Nanobody variants against the LPS-assembly lipoprotein LptE

Target sequence: MRSLRLAAALALVSALAGCGFQLRGDAPMGIQSIHVSTVGASPVATEVRRRLAGGPTKLSPTLKDAEAHLRINAETPEKSILTLTGAGRVYEYQLRLRVDYQVADAAGKALVEPTQIELRRNLTYSETAPLAKEAEEAQLFTDMRQEAAAVILRRIAVAAGGGPTR

Starting nanobody: DVQLVESGGGLVQAGGSLRLSCAASGFTDDDAWMYWGRQAPGKGREWVSDINPDGSHSYYASSVKGRFTISRDNAKNTLYLQMNNLKPEDTALYYCVKYVDGGGGSEPVWGQGTQVTVSS

Folding the sequences together gives this model.
């Protein structure tokens, strides 16, 4: 009778200890902590940090305590003429967002070698709705920055052995 | 109290070589990522190369890969950049950066920079 109660108590304690370890190991990216740094201004980095906030992967304020280091080395928005009308007026602009980044583990080994994401959007010119087109342009860059952040986080998850169940 | 001092810049012909040095002093933490950046006239800052704390891993911008070599000597608290096969587009103010961990996260400390001018 006493041995059965002691065995049940030990089993319960072991179950509680195992539960704690599982919570730590359930991070979607396979990484418990990440530090994000930039060389210059990067709204993509801001979006990456926002996506990590409140999630299972913690933002580390220090490089020393992070399992991974994301650095955004450049973020370059560009607007260029894509097409002209027959009269030589602008018909479409191309919006581009280039993001140069790299990811290293705690030992400094590349999880993602230095690389670039390039995203593109088209924007039709309008003389009759210039404020609406400025707002559309701003939204298209916001969309591209959100997409870049998602792509970066997915690549980190894949490189670290995390990611979606097959 | 903390300082990064670059040296070794100068005027060089295209195809030539220079070696930059960055002496670090006043830091209490001796293991940090360090990097070289550059700024050409009328352009923003550009990342060039970096190296992890123990010097075992280094990375390069595509524009300099195969021509530049970063290294560090932690006993001397010195960062180096060997620049070979220099091109006129490499003309810039070159500066080193050391990240210092703080209460709000890692903060960059910059040097004043050393000028590299590559003539054609």
């Amino acid at each position: 009778m006493r041995s059965l109660r002691l065995a049940a108590a030990l089993a319960l304690v072991s179950a509680l200890a195992g539960c704690g370890f599982q919570l730590r190991g359930d991070a979607p990216m396979g990484i418990q902590s990440i530090h994000v740094s930039t060389v210059g201004a990067s709204p993509v980095a801001t979006e990456v940090r926002r996506r990590l906030a409140g999630g299972p992967t913690k933002l580390s304020p220090t490089l020393k305590d992070a399992e991974a280091h994301l650095r955004i080395n450049a973020e370059t928005p560009e607007k260029s003429i894509l097409t002209l009308t027959g009269a030589g007026r602008v018909y479409e602009y191309q919006l581009r967002l280039r993001v140069d980044y790299q990811v290293a583990d705690a030992a400094g080994k590349a999880l993602v070698e230095p690389t670039q994401i390039e995203l593109r959007r088209n924007l039709t010119y309008s003389e009759t709705a210039p404020l609406a087109k400025e707002a559309e342009e701003a939204q298209l860059f916001t969309d591209m920055r959100q997409e870049a952040a998602a792509v970066i986080l997915r690549r980190i998850a894949v490189a670290a052995g995390g990611g979606p169940t097959r | 109290d903390v300082q990064l001092v670059e040296s070794g810049g100068g005027l060089v012909q295209a195809g030539g070589s220079l070696r930059l040095s960055c002496a670090a002093s006043g830091f209490t933490d001796d293991d940090a990522w360090m990097y070289w950046g550059r700024q050409a006239p009328g352009k923003g800052r550009e990342w060039v190369s970096d190296i992890n704390p123990d010097g075992s891993h280094s990375y390069y911008a595509s524009s300099v890969k195969g021509r530049f070599t970063i290294s560090r000597d932690n006993a001397k608290n010195t960062l180096y950049l060997q620049m070979n096969n220099l091109k006129p587009e490499d003309t810039a103010l070159y500066y080193c950066v050391k990240y210092v961990d703080g209460g709000g996260g890692s903060e960059p400390v910059w040097g004043q920079g050393t000028q590299v001018t590559v003539s054609s």

The site on LptE spans several strands and their neighbouring loops and helices. The nanobody's Asp50 forms a salt bridge with target Arg71 and a hydrogen bond with target Gln102. Binder residues Trp33, Asn52, His57 and Tyr59 gather around target Gly108, while the CDR3 loop reaches target Pro61 through Leu63. Numbering is sequential along each chain, rather than by an antibody scheme. All structures and binding changes here are computational predictions, not laboratory measurements.

The first variant changes binder Tyr99 to Leu in CDR3, and predicted affinity rises sharply. The tyrosine rests against target Leu63 and Arg71, whereas leucine only grazes Ser37 and Arg71. Elsewhere, binder Ser106 gains hydrogen bonding to target His35, so the benefit may come from how the loop settles. This variant becomes the current lead.

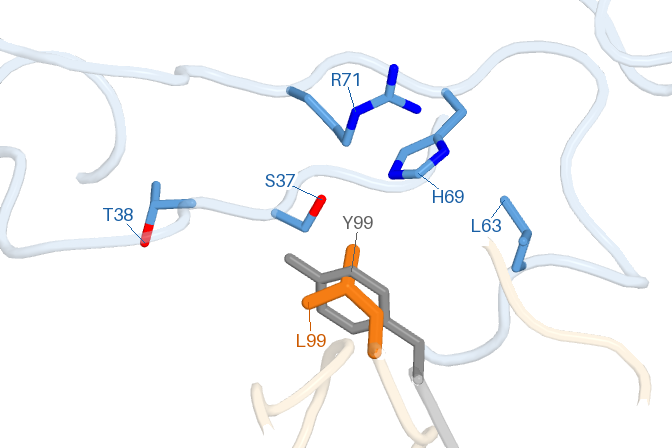
Tyr99 to Leu, with the old side chain gray, the new one orange, and target Ser37, Thr38, Leu63, His69 and Arg71 blue. Throughout, dashed lines are the polar contacts of just the one model drawn; only those that persist from model to model count as bonds in the text.

Mutating Asp29 to Phe in the binder's CDR1 is expected to enhance affinity. Neither side chain holds a lasting contact with LptE, which suggests an indirect effect. The backbone of binder Gly104 gains a hydrogen bond to target Arg49, while that of binder Ser106 loses its bond to target His35. Phe29 joins Leu99 in the current lead.

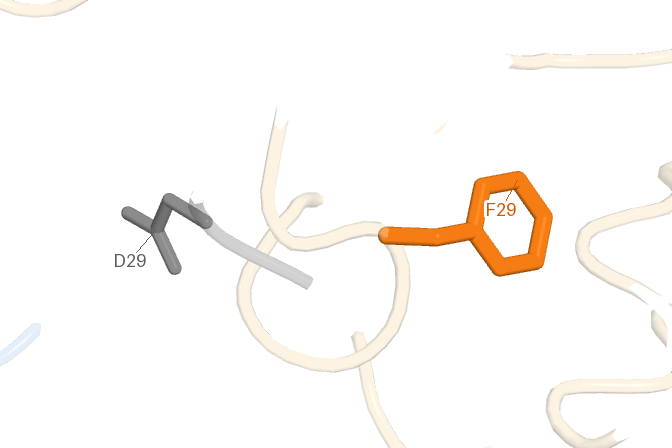
Asp29 to Phe, with the old binder laid onto the new pose and no target residue close enough to draw.

With binder Asp50 to Asn in CDR2, predicted affinity falls. Asparagine is similar in size and keeps the hydrogen bond to target Gln102, but a neutral amide cannot form the salt bridge with target Arg71. The missing charge is the likely cost, and Asp50 stays.

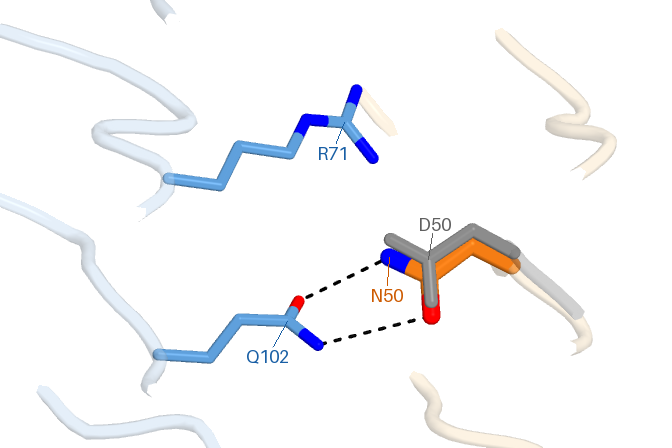
Asp50 to Asn beside target Arg71 and Gln102.

Changing Gly104 to Leu in CDR3 is expected to reduce affinity greatly. Leucine lies against target Arg49, but the backbone hydrogen bond to that residue disappears. Binder Asp101 also loses contact with target Thr62, and binder Ser106 its hydrogen bond to target His35. The added bulk seems to disturb the loop, and the current lead keeps glycine.

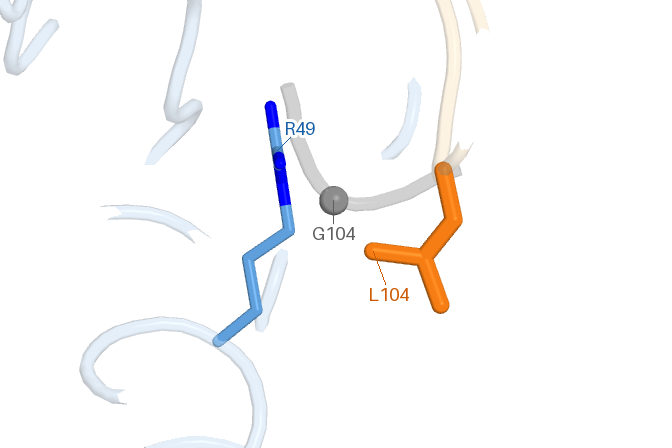
Gly104 to Leu near target Arg49, with the old binder laid onto the new pose.

The next variant pairs Tyr35 to Ser in CDR1 with Ser56 to Asp in CDR2, and predicted affinity falls steeply. In the current lead, Tyr35 both leans on target Arg71 and hydrogen-bonds to it, while Ser56 only brushes target Ala107. The variant yields no reliable binding arrangement. Losing the aromatic ring is a plausible cause, but the two mutations cannot be separated, and neither is kept.

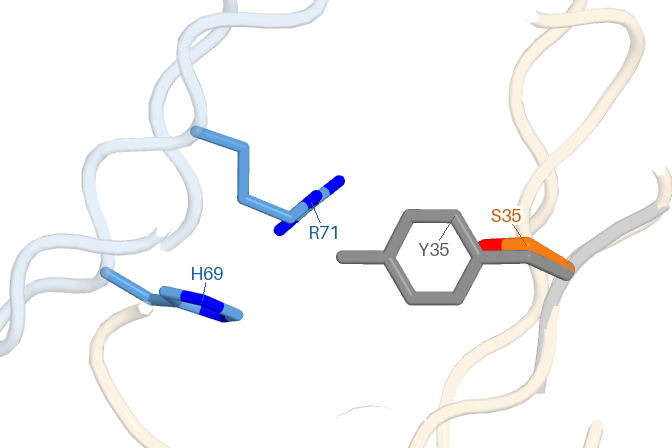
Tyr35 to Ser, laid onto the earlier design's pose, with target His69 and Arg71.

Binder Asp50 to Thr brings a large fall in predicted affinity. No dependable placement on LptE emerges, so the new contacts are unknown. Threonine is neutral and branches close to the backbone, which probably makes it a poor substitute for a carboxylate serving both target Arg71 and Gln102.

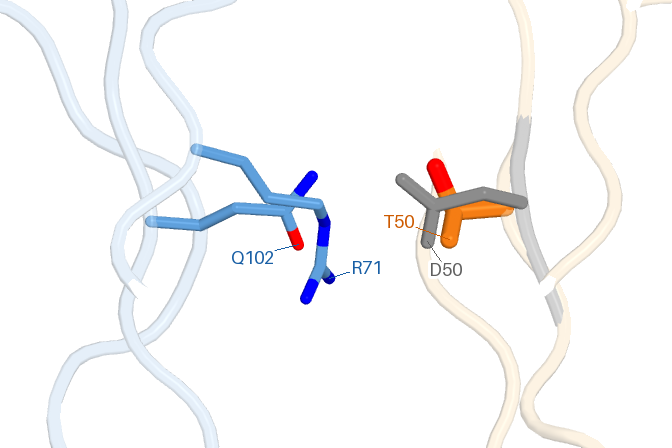
Asp50 to Thr, laid onto the earlier design's pose, with target Arg71 and Gln102.

Combining binder Asp50 to Asn with Glu107 to Pro in CDR3 is expected to reduce affinity. Asn50 again keeps target Gln102 and gives up the Arg71 salt bridge, while position 107 has no stable target contact in either form. Binder Tyr35 gains a hydrogen bond to target Asn73 and binder Leu99 meets target Val39, but CDR3 loses contacts with target His35, Arg49 and Thr62. Proline does not rescue the neutral position 50, and the pair is set aside.

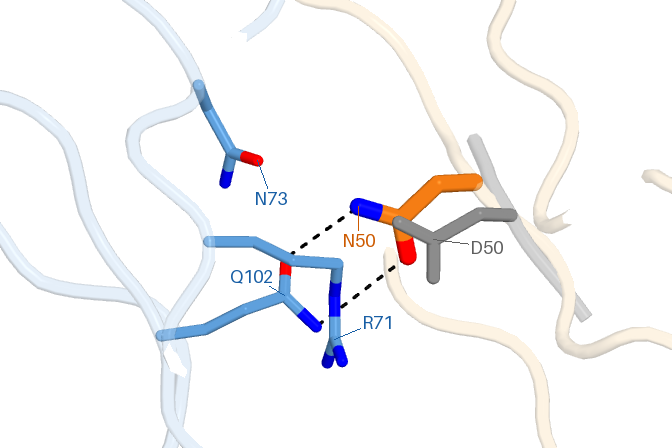
Asp50 to Asn among target Arg71, Asn73 and Gln102.

Predicted affinity drops sharply on changing binder Gly104 to Ala. The backbone bond to target Arg49 is lost, with no contact in its place. Binder Asp101 lets go of target Thr62 and the Leu63 backbone, and binder Ser106 loses its bond to target His35. Since one methyl group is enough, the loop may need a backbone shape that glycine adopts most easily.

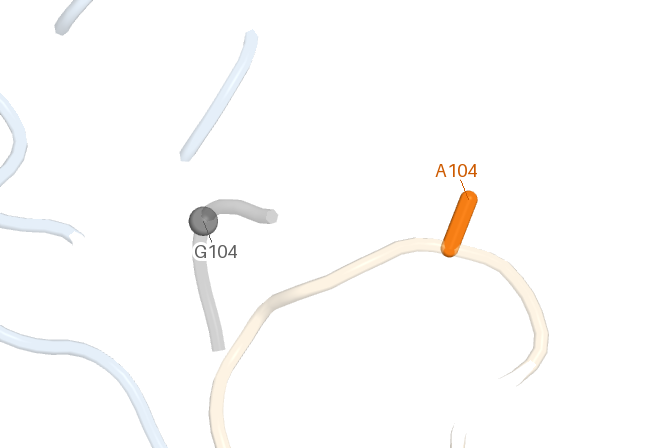
Gly104 to Ala, with the old binder laid onto the new pose and no target residue within drawing range.

Binder Gly104 to Glu is expected to reduce affinity strongly. Glutamate could in principle pair with target Arg49, yet it merely skims target Thr46, and the same loop contacts vanish as with alanine. Bulky, small and charged replacements all point toward a need for glycine's flexibility.

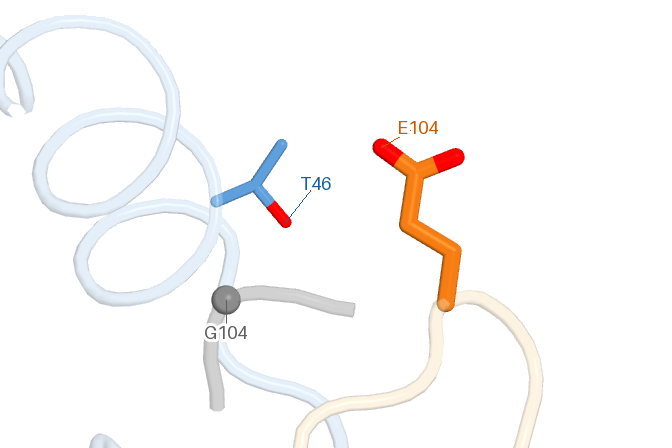
Gly104 to Glu near target Thr46, with the old binder laid onto the new pose.

For Gly102 to Trp in CDR3, predicted affinity falls. Glycine lightly touches target Pro61, whereas tryptophan lies against target Lys64 and the nanobody shifts. Binder Leu99 gains packing with target Arg71, but binder Tyr35 loses its hold on that arginine and binder Trp33 leaves target Leu63. The new contacts apparently do not repay these losses, so Gly102 stays.

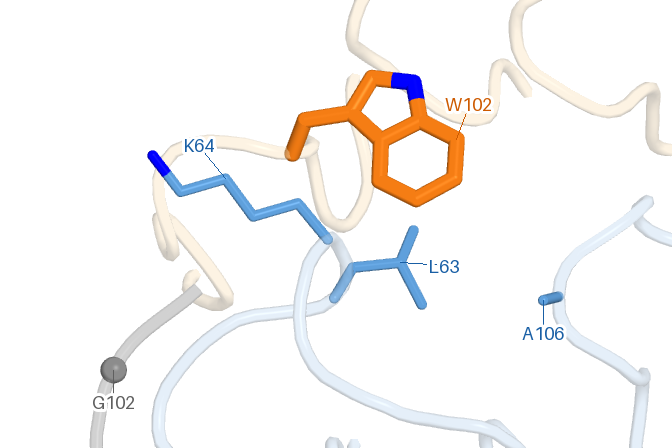
Gly102 to Trp with target Leu63, Lys64 and Ala106, the old binder laid onto the new pose.

Mutating binder Asp50 to Gln lowers predicted affinity by a wide margin. The modelled complex is too uncertain to assign contacts. Glutamine lacks the charge that pairs with target Arg71 and is one carbon longer than aspartate. Taken with asparagine and threonine, it suggests that both charge and shape matter here.

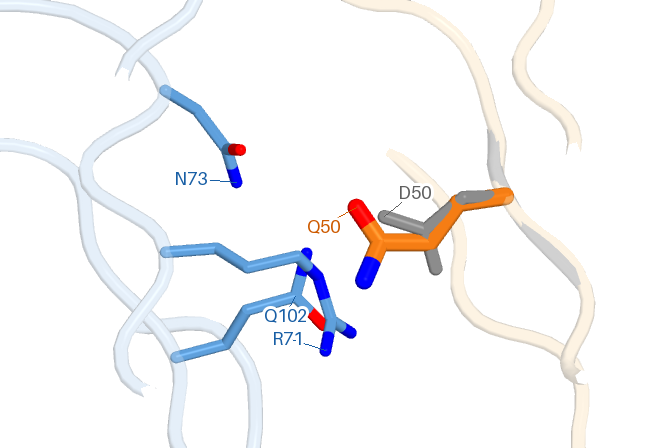
Asp50 to Gln, laid onto the earlier design's pose, with target Arg71, Asn73 and Gln102.

Together, Ala32 to Gly in CDR1 and Leu99 to Tyr in CDR3 are expected to enhance affinity. Ala32 has no persistent target contact, and Gly32 just reaches target Leu63. Where Leu99 only grazes target Ser37 and Thr38, Tyr99 nestles against Ser37, Thr38, Val39 and Arg71 and hydrogen-bonds to Asn73, using both its ring and its hydroxyl. The nanobody repositions: its Trp33 gains a hydrogen bond to target His69, its Tyr35 moves from target Arg71 to Asn73, and its Asp101 leaves target Thr62.

Tyrosine is the starting residue at position 99, so its value appears to depend on its surroundings. Gly32, perhaps with Phe29, may let the ring seat differently, though no variant isolates either new mutation. Both pass into the current lead.

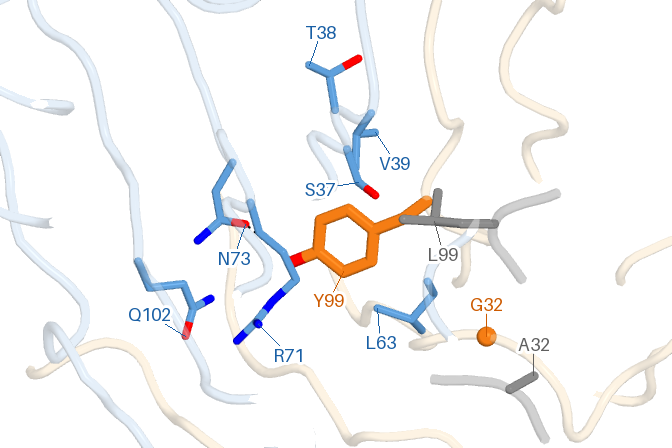
Leu99 to Tyr and Ala32 to Gly, with target Ser37, Thr38, Val39, Leu63, Arg71, Asn73 and Gln102.

Predicted affinity falls with binder Tyr35 to Arg. Arginine retains the contact with target Val39 and the hydrogen bond to the Asn73 backbone, but not the packing against Asn73. Binder Trp47 also parts from target Asn73, and binder Tyr59 from target Pro114. A flat ring probably fills this space better than a flexible, charged chain, and Tyr35 is retained.

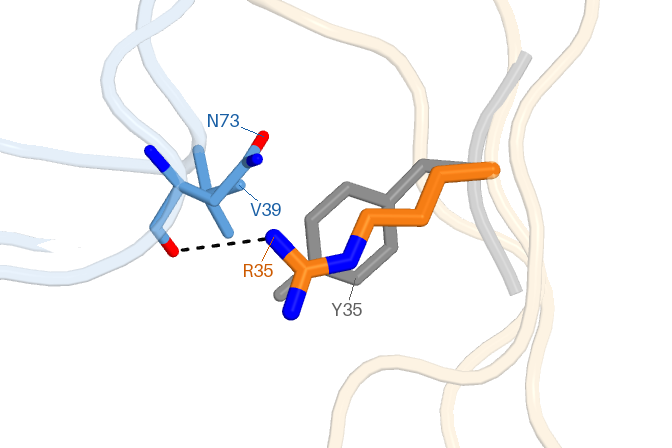
Tyr35 to Arg beside target Val39 and Asn73.

A variant carrying Tyr99 to Trp and Gly102 to Tyr, both in CDR3, is expected to reduce affinity greatly. In the current lead, Tyr99 is closely surrounded by LptE and Gly102 sits at the edge of target Arg49. The variant has no trustworthy docked position. Two larger side chains may crowd the interface, but the contacts cannot show this, and neither is carried forward.

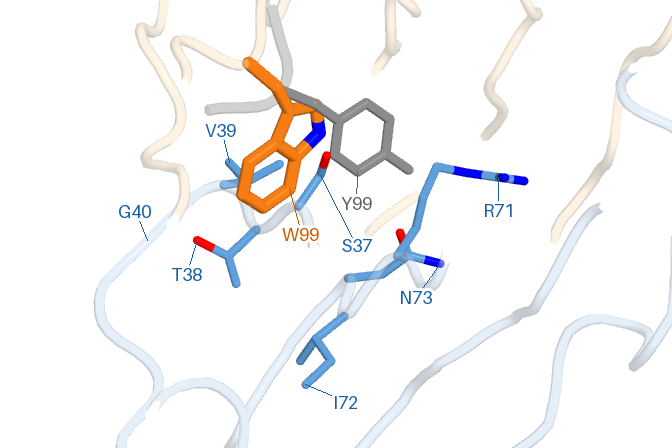
Tyr99 to Trp, laid onto the earlier design's pose, with target Ser37 through Gly40 and Arg71 through Asn73.

With Asn52 to Thr in CDR2 and Tyr99 to Asp in CDR3, predicted affinity falls steeply. Position 52 trades a hydrogen bond to the target Ala107 backbone for contact with Gly108. Asp99 forms a salt bridge with target Arg71 but gives up the tyrosine's broad packing and its bond to Asn73. Binder Trp33 loses its bond to target His69, and binder Tyr35 its hold on target Asn73. The extra salt bridge does not appear to compensate, although either mutation could be responsible.

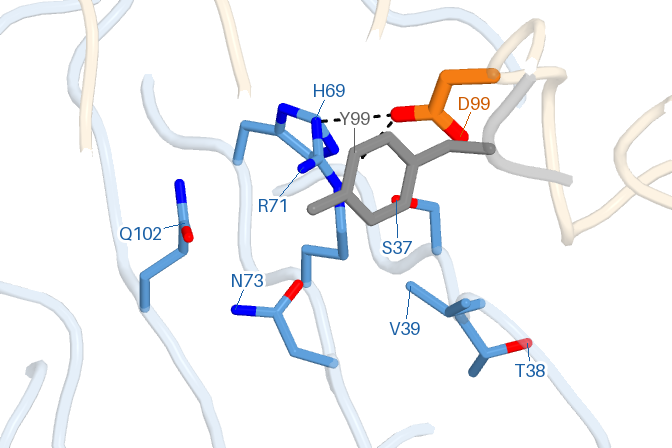
Tyr99 to Asp with target Ser37, Thr38, Val39, His69, Arg71, Asn73 and Gln102.

The best design overall differs from the start by Asp29 to Phe and Ala32 to Gly, and its predicted affinity is much higher, with a confidently modelled interface.

Final nanobody: DVQLVESGGGLVQAGGSLRLSCAASGFTFDDGWMYWGRQAPGKGREWVSDINPDGSHSYYASSVKGRFTISRDNAKNTLYLQMNNLKPEDTALYYCVKYVDGGGGSEPVWGQGTQVTVSS

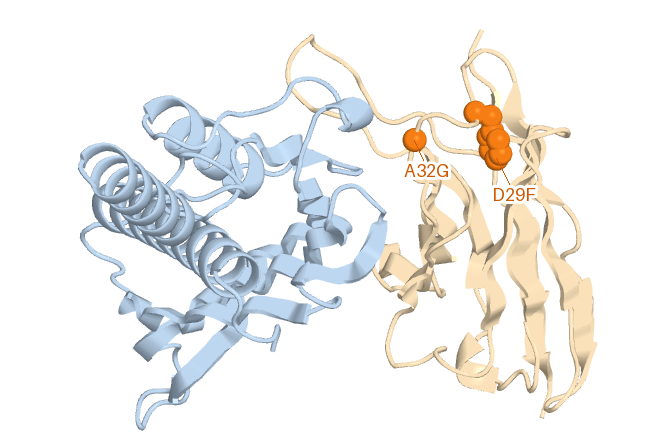
The whole final complex, with LptE pale blue, the nanobody pale orange, and side chains that differ from the start as orange spheres.

For this face of LptE, the predictions favor a short, acidic Asp50 on the binder, facing target Arg71 and Gln102, with aromatic residues around it. Binder Trp33 covers target Leu63, His69 and Arg71, while binder Tyr35 and Trp47 meet target Asn73. Binder Tyr99 spans target Ser37 through Val39 and is favored alongside Phe29 and Gly32, although leucine does better in the starting background. Binder Asn52, His57 and Tyr59 supply polar groups for the target backbone around Gly108, but none is varied alone.

The predictions also favor glycine at binder positions 102 and 104, probably for loop shape, since neither is a main contact in the final complex. They argue against neutralizing position 50, replacing the ring at 35 with arginine, or adding side chains at those glycines, even when doing so creates a new contact.